# Nanobody substitutions against a gammaproteobacterial nucleotidyltransferase domain-containing protein

Target sequence: MNIINQCISFAQNDPDIAVLWLYGSQAKGTASAHSDYDFAIAFSVFKKDPWQQRLRPELLAEKWAEQLGVPSQKISIVDINQIPLPLAFSIISSGKVVLSKNTMRLIKEEQRISSMWEIDYQYHRRHYG

Starting nanobody, numbered sequentially along the chain: DVQLVESGGGLVQPGGSLRLSCAYSGSIYDLNAMDWYRQAPGKERELVAGIDINYGRGADSTNYADSVKGRFTISRDSAKNTVYLQMNSLKPEDTAVYYCNAQLIRDDRLYSYWGQGTQVTVSS

A model of the two together, with the target as the first chain:
């Protein structure tokens, strides 16, 4: 009845989800009993307007939290394609892929983020931090 | 410890104007995006306008729902932690509680915070 394993099962059964990462304290092994669960998703199908989909991960997190019977803030979900580059790079570098239903998509996202990180590293560090 | 405070709502006639404000109490360097949503009675909360914060040399990116394009303008005062929604040519169907949402980045995590909402009523 591990929350991580239940979320992996939710993602396995959701045709909209291609890749699931776990990051944050749960991935680093520093989580306490009160720590939240931080996930990132590569969705299988892009909607026409990414801005109109800004709440897509938050609504999914609310759905998962409801299914688990936990407060909604316990589950955090981000879209790997709609977060700032420093966070995306942190996720692919120190997070863990816990489900990949589309390995080519995983590779493409890792290549995209790594390539953009090499180009924009100094700019993002100077302004993001 | 983060607060979002909306203001500027009220009662206005069709065709009138209102200016909503959303004040953010945290560090401006944490702020990733701010969006306005609205919710009419019995309806789902819907996205109205949004602004993505650009910390580089370019302008912030703005977005609008089709139903408000050309009538509403979102802007940010970078000297103040405040985002504005200028609402012109208001219609009765714009009647709703308007909510401000802020997305922040702290410690490699994206956080989402909501204001309390401000009522906008467009009535003849």
């Amino acid at each position: 009845m591990n929350i991580i394993n239940q979320c992996i099962s939710f993602a396995q059964n959701d045709p909209d989800i291609a890749v699931l990462w776990l990051y944050g304290s749960q991935a680093k092994g520093t989580a306490s009993a009160h720590s939240d669960y931080d996930f990132a998703i590569a969705f299988s199908v892009f909607k026409k307007d990414p801005w109109q989909q800004r709440l897509r991960p938050e609504l999914l997190a609310e759905k998962w939290a409801e299914q688990l019977g936990v407060p909604s803030q316990k589950i955090s979900i981000v879209d790997i394609n709609q977060i700032p580059l420093p966070l995306a790079f942190s996720i692919i570098s120190s997070g863990k892929v816990v489900l990949s239903k589309n390995t080519m998509r995983l590779i493409k996202e890792e290549q995209r983020i790594s390539s953009m990180w090499e180009i924009d590293y100094q700019y993002h560090r100077r302004h993001y931090g | 410890d983060v607060q979002l405070v909306e203001s500027g709502g009220g009662l206005v006639q069709p065709g009138g104007s209102l200016r909503l404000s959303c004040a953010y109490s945290g560090s401006i360097y944490d702020l990733n995006a701010m969006d306005w949503y609205r919710q009419a009675p019995g309806k789902e909360r819907e996205l109205v306008a949004g602004i993505d914060i650009n910390y580089g040399r370019g302008a912030d990116s703005t977005n609008y729902a089709d139903s408000v394009k050309g009538r509403f303008t979102i802007s940010r005062d970078s000297a103040k932690n405040t985002v504005y929604l200028q609402m012109n040519s208001l219609k009765p169907e714009d009647t709703a509680v308007y909510y401000c949402n802020a997305q922040l980045i702290r410690d490699d995590r994206l956080y989402s915070y909501w204001g309390q909402g401000t009522q906008v009523t467009v009535s003849s």

The structures and outcomes described here are computed predictions, unverified by experiment.

## Tyr55 to Ser

Replacing Tyr55 with Ser in CDR2 was predicted to be beneficial, and this design became the reference. Neither side chain made a persistent contact with the target, so the contacts did not explain the gain.

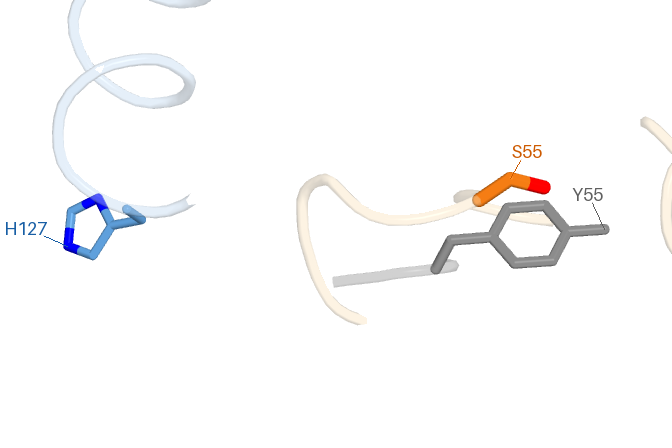
Tyr55 to Ser near target His127, with the old side chain gray, the new one orange and target residues blue. Here and below, any dashes link polar atoms that lie close in one sampled model; some don't hold up in repeat predictions, and the text doesn't count them.

## Asn32 to Asp

Changing Asn32 to Asp in CDR1 gave a poorer predicted binder. Asn had rested against target Pro84, whereas Asp made no lasting contact. A charged carboxylate is costly to desolvate and probably suited the nonpolar proline ring poorly.

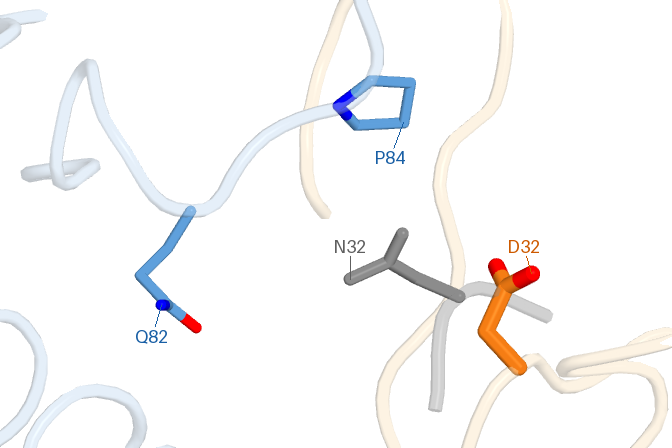
Asn32 to Asp, with target Gln82 and Pro84.

## Gly56 to Tyr and Arg57 to Lys

This CDR2 pair was predicted to be neutral and was not kept. Gly56 had grazed target Tyr128, and Tyr only brushed target Asp120. Lys lost Arg57's salt bridge to Asp120 and its packing against that residue and target Tyr123. Elsewhere, binder Ser112 gained packing on target Glu58, while binder Asn32 left target Pro84. Either the lost contacts mattered little or the changes offset one another.

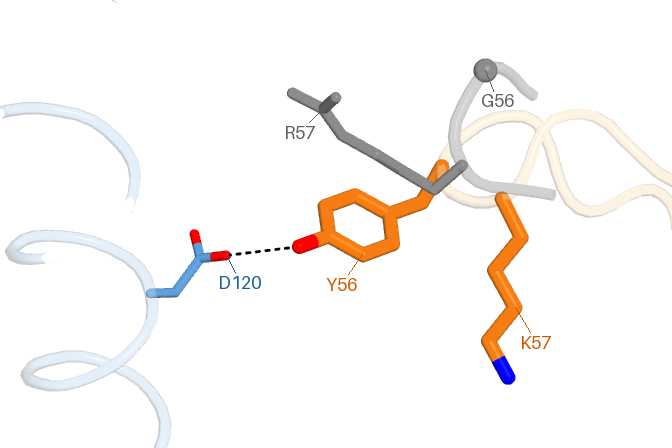
Gly56 to Tyr and Arg57 to Lys near target Asp120, with the old binder laid onto the new pose.

## Gly50 to Met

With Met replacing Gly50 in CDR2, the modelled interface deteriorated. Gly had scarcely reached target Trp51, while Met packed against target Pro50, Trp51 and Arg54. However, the binder's framework residues Leu47 and Asn63 lost their packing on target Gln52 and Trp51, respectively. The added bulk may have pushed these neighbors away.

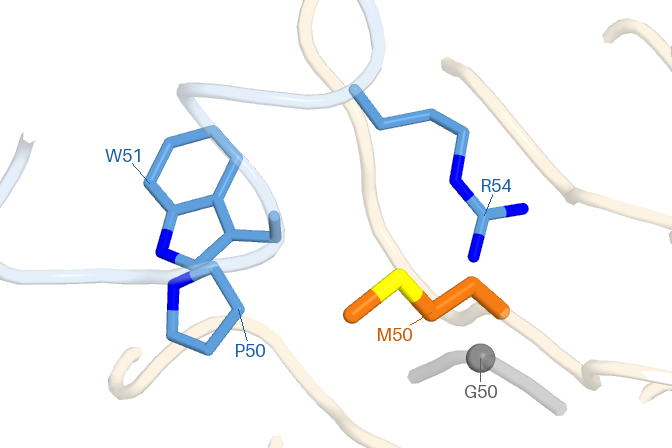
Gly50 to Met, with target Pro50, Trp51 and Arg54.

## Asn32 to Arg and Asp52 to Tyr

Together, these CDR1 and CDR2 substitutions were predicted to be strongly deleterious. The model could not place the nanobody reliably. In the reference, Asn32 lay against target Pro84 and Asp52 formed a salt bridge with target Arg54. Removing that negative charge was a plausible cause, although neither substitution was tested alone.

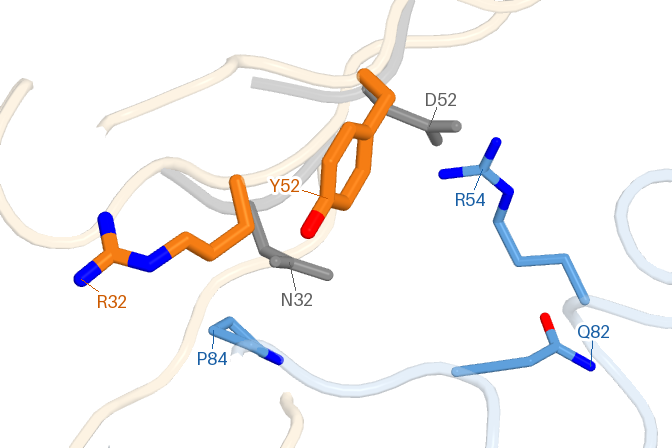
Asn32 to Arg and Asp52 to Tyr laid onto the reference pose, with target Arg54, Gln82 and Pro84.

## Asn32 to Trp, Asp35 to Thr, Arg57 to Leu and Ser112 to Pro

The modelled interface deteriorated sharply with these substitutions, which spanned all three CDRs. Trp32 extended the packing on target Pro84 to Gln82 and Ile83, but polar contacts disappeared elsewhere. Thr35 merely skimmed target Trp51, losing Asp35's hydrogen bond to it and salt bridge to target Arg54. Leu57 gave up the salt bridge to target Asp120, and Pro112 lay against target Glu58 without serine's hydrogen bond. The extra packing apparently could not compensate.

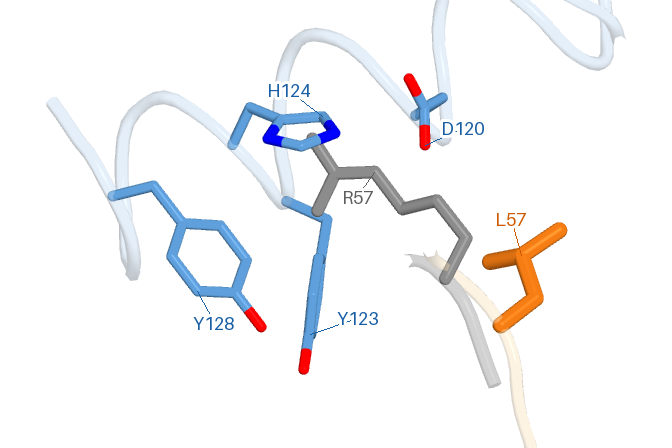
Arg57 to Leu, with target Asp120, Tyr123, His124 and Tyr128.

## Asp52 to Glu, Arg109 to Leu, Leu110 to Met and Ser112 to Ala

This design was a much poorer predicted binder, with no dependable pose. In CDR3, Arg109 had formed a salt bridge with target Asp36, packed on target Ser76 and hydrogen-bonded to the backbone of target Gln73. Leu could supply neither polar interaction, and Ala112 lacked the hydroxyl that had bonded to target Glu58. Glu52 and Met110 were milder changes, at the contacts with target Arg54 and Val78 respectively, but could also have contributed.

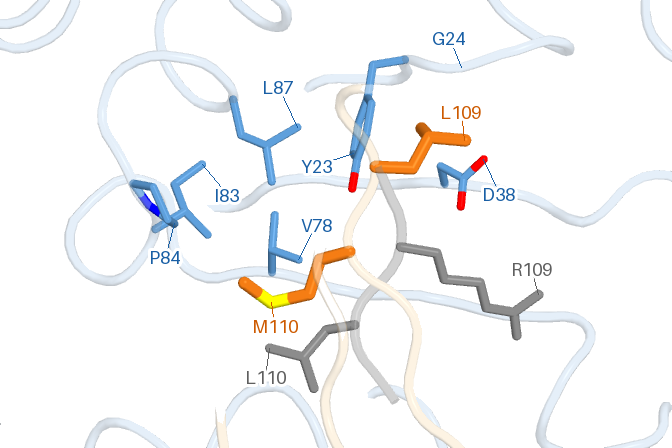
Arg109 to Leu and Leu110 to Met, with target residues including Asp38, Val78 and Leu87.

## Ile105 to Val and Arg109 to Lys

These conservative CDR3 substitutions improved the modelled interface and were carried into the new reference. Val105 kept the packing on target Pro84 but lost Ile's contact with target Leu87. Lys109 gave up Arg's contacts with target Gln73 and Ser76, yet formed salt bridges with both target Asp36 and Asp38, where Arg had paired only with Asp36. Its compact charged tip may have fitted this acidic pair better, though the gain could not be assigned to either substitution.

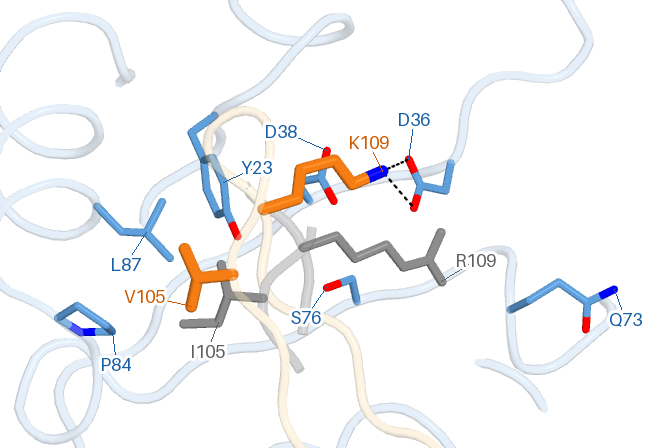
Ile105 to Val and Arg109 to Lys, with target residues including Asp36, Asp38, Pro84 and Leu87.

## Asp35 to Asn, Val105 to Ala, Asp108 to Asn and Lys109 to Met

This combination was predicted to be highly deleterious and left the pose uncertain. It removed the charges with which Asp35 had paired with target Arg54, and Lys109 with target Asp36 and Asp38. Ala105 offered less surface to target Pro84, while Asp108 had only lightly touched target Tyr23, Leu87 and Ser90. Losing salt bridges in separate patches was the likeliest explanation.

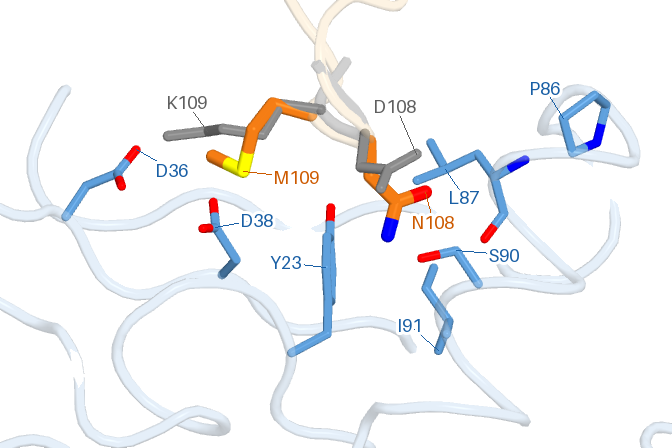
Asp108 to Asn and Lys109 to Met laid onto the reference pose, with target residues including Asp36, Asp38 and Ser90.

## Gly50 to Tyr and Lys109 to Asn

A far poorer predicted binder resulted from this pair, again without a reliable pose. Tyr introduced a large ring where Gly50 had just reached target Trp51, and neutral Asn could not replace Lys109's salt bridges to target Asp36 and Asp38. Crowding, loss of charge or both could have been responsible.

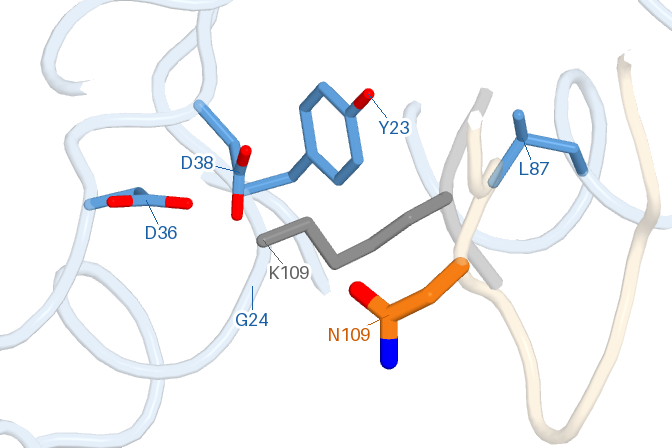
Lys109 to Asn, with target residues including Tyr23, Asp36 and Asp38.

## Arg57 to Glu and Gln103 to Glu

Introducing these two glutamates was predicted to be severely deleterious, and no convincing pose emerged. Arg57 had engaged target Asp120 through a salt bridge and a hydrogen bond to its backbone, so reversing the charge may have caused repulsion. Gln103 in CDR3 had packed against target Arg54. Glu there might seem complementary, but binder Asp35 and Asp52 already paired with that arginine, and further negative charge may have been unfavorable.

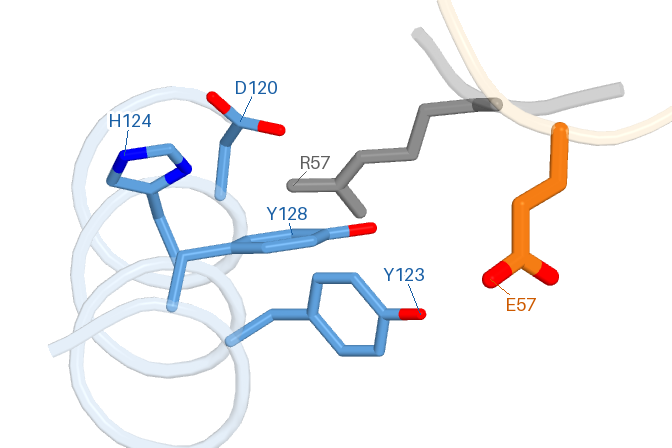
Arg57 to Glu laid onto the reference pose, with target Asp120, Tyr123, His124 and Tyr128.

## Asp30 to Gly, Asn32 to Tyr, Arg57 to Thr and Gln103 to Leu

This design was a better predicted binder and became the reference. Position 30 in CDR1 had no stable target contact before or after. Tyr32 preserved the packing on target Pro84, Leu103 preserved that on target Arg54, and binder Val105 gained contact with target Leu87. Aromatic rings sit well against proline, and leucine can cover the aliphatic stem of arginine, so either may have helped. Thr57 lost Arg's contacts with target Asp120 and Tyr123, showing that these were dispensable in this combination.

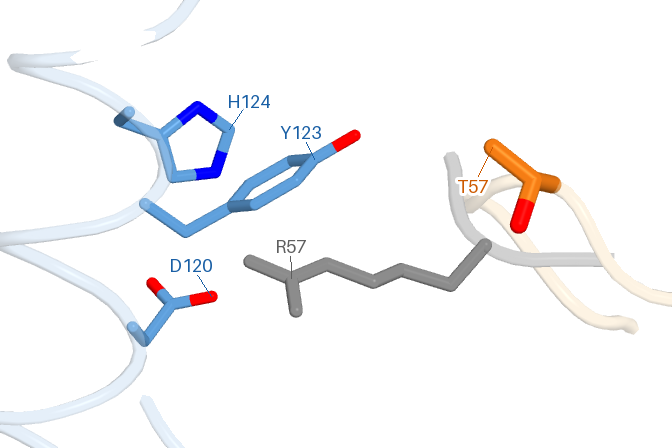
Arg57 to Thr, with target Asp120, Tyr123 and His124.

## Gly50 to Asp and Leu110 to Val

The modelled interface deteriorated markedly with this pair. Val110 retained Leu's packing on target Val78, and binder Asp108 gained contact with target Leu87. Asp50 pressed against target Arg54 without forming a salt bridge, while binder Leu103 lost its packing there and binder Asp35 lost its hydrogen bond to target Trp51. As with Met, a side chain at position 50 may have disturbed its neighbors, although Val110 could have shared the responsibility.

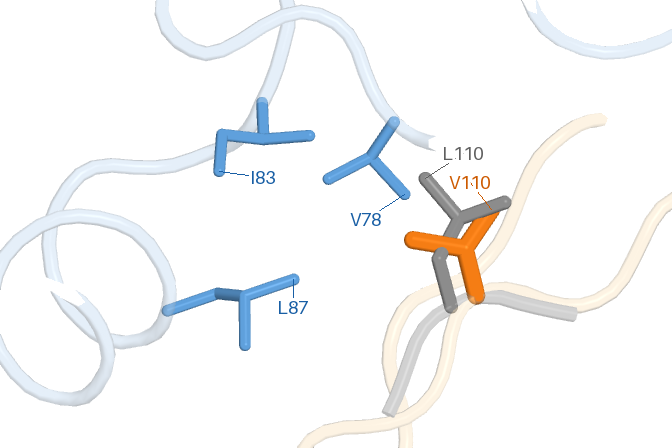
Leu110 to Val, with target Val78, Ile83 and Leu87.

## Leu110 to Lys and Ser112 to Asp

Placing these charges in CDR3 gave a much poorer predicted binder whose pose could not be established. Leu110 had packed on target Val78, a nonpolar partner ill suited to lysine. Ser112 had hydrogen-bonded to target Glu58, which Asp would be expected to repel.

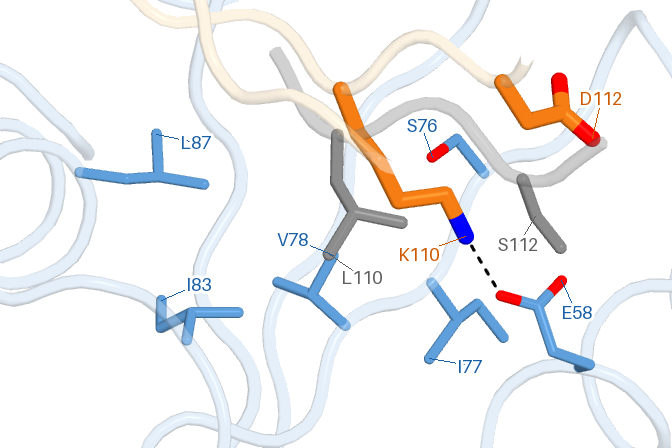
Leu110 to Lys and Ser112 to Asp, with target residues including Glu58, Val78 and Ile83.

## Leu110 to Ile and Ser112 to Thr

These conservative substitutions were predicted to be strongly deleterious. Ile110 extended the packing on target Val78 to Ile83 and Leu87, and binder Asp108 also gained contact with Leu87. Thr112, however, only grazed target Glu58 and lost serine's hydrogen bond. That loss, or the β-branching of both new residues, may have outweighed the added packing.

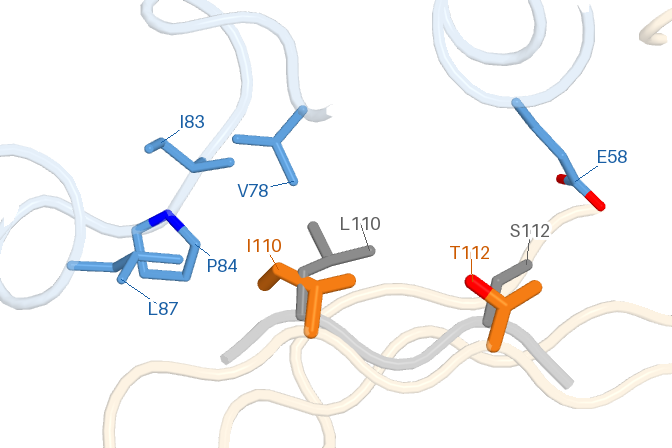
Leu110 to Ile and Ser112 to Thr, with target residues including Glu58, Val78, Ile83 and Leu87.

## The resulting design and the target's preferences

The best design combined Asp30 to Gly, Asn32 to Tyr, Tyr55 to Ser, Arg57 to Thr, Gln103 to Leu, Ile105 to Val and Arg109 to Lys. It was a far better predicted binder than the starting nanobody, with a confidently modelled interface.

Final sequence: DVQLVESGGGLVQPGGSLRLSCAYSGSIYGLYAMDWYRQAPGKERELVAGIDINSGTGADSTNYADSVKGRFTISRDSAKNTVYLQMNSLKPEDTAVYYCNALLVRDDKLYSYWGQGTQVTVSS

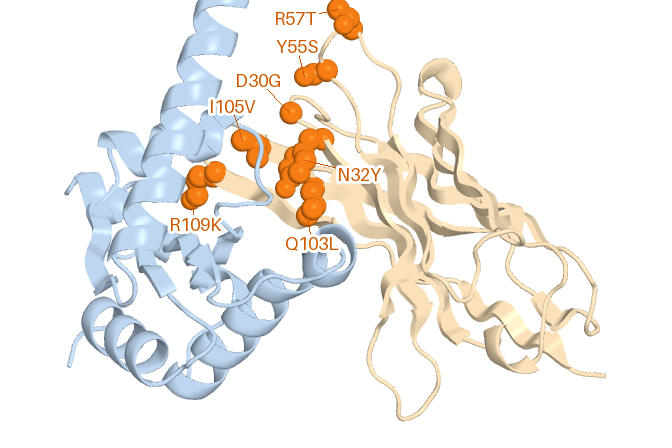
The whole final complex, with the target pale blue, the binder pale orange and side chains that differ from the start as orange spheres.

The predictions favored matched polar partners: binder Asp35 and Asp52 for target Arg54, Lys109 for target Asp36 and Asp38, and Ser112 for target Glu58. In the final model, binder Asp35 also hydrogen-bonded to target Trp51, Asp108 to target Ser90, and Trp114 to target Glu58.

Around these, they favored largely nonpolar packing: binder Tyr32 and Val105 on target Pro84, Leu103 on target Arg54, and Leu110 on target Val78. The unchanged framework completed the interface, with Tyr37 and Trp114 on target Leu55, and Leu47 and Asn63 on target Trp51.

The predictions disfavored Asp at binder position 32 and Met at 50, where Gly seemed the safest choice. Designs that removed the charge at 35, 52 or 109, or replaced Leu110 or Ser112, all fared much worse, although these substitutions were tested only in combinations. Extra packing was generally a poor trade when it came at the expense of established contacts around target Trp51, Arg54 and Glu58.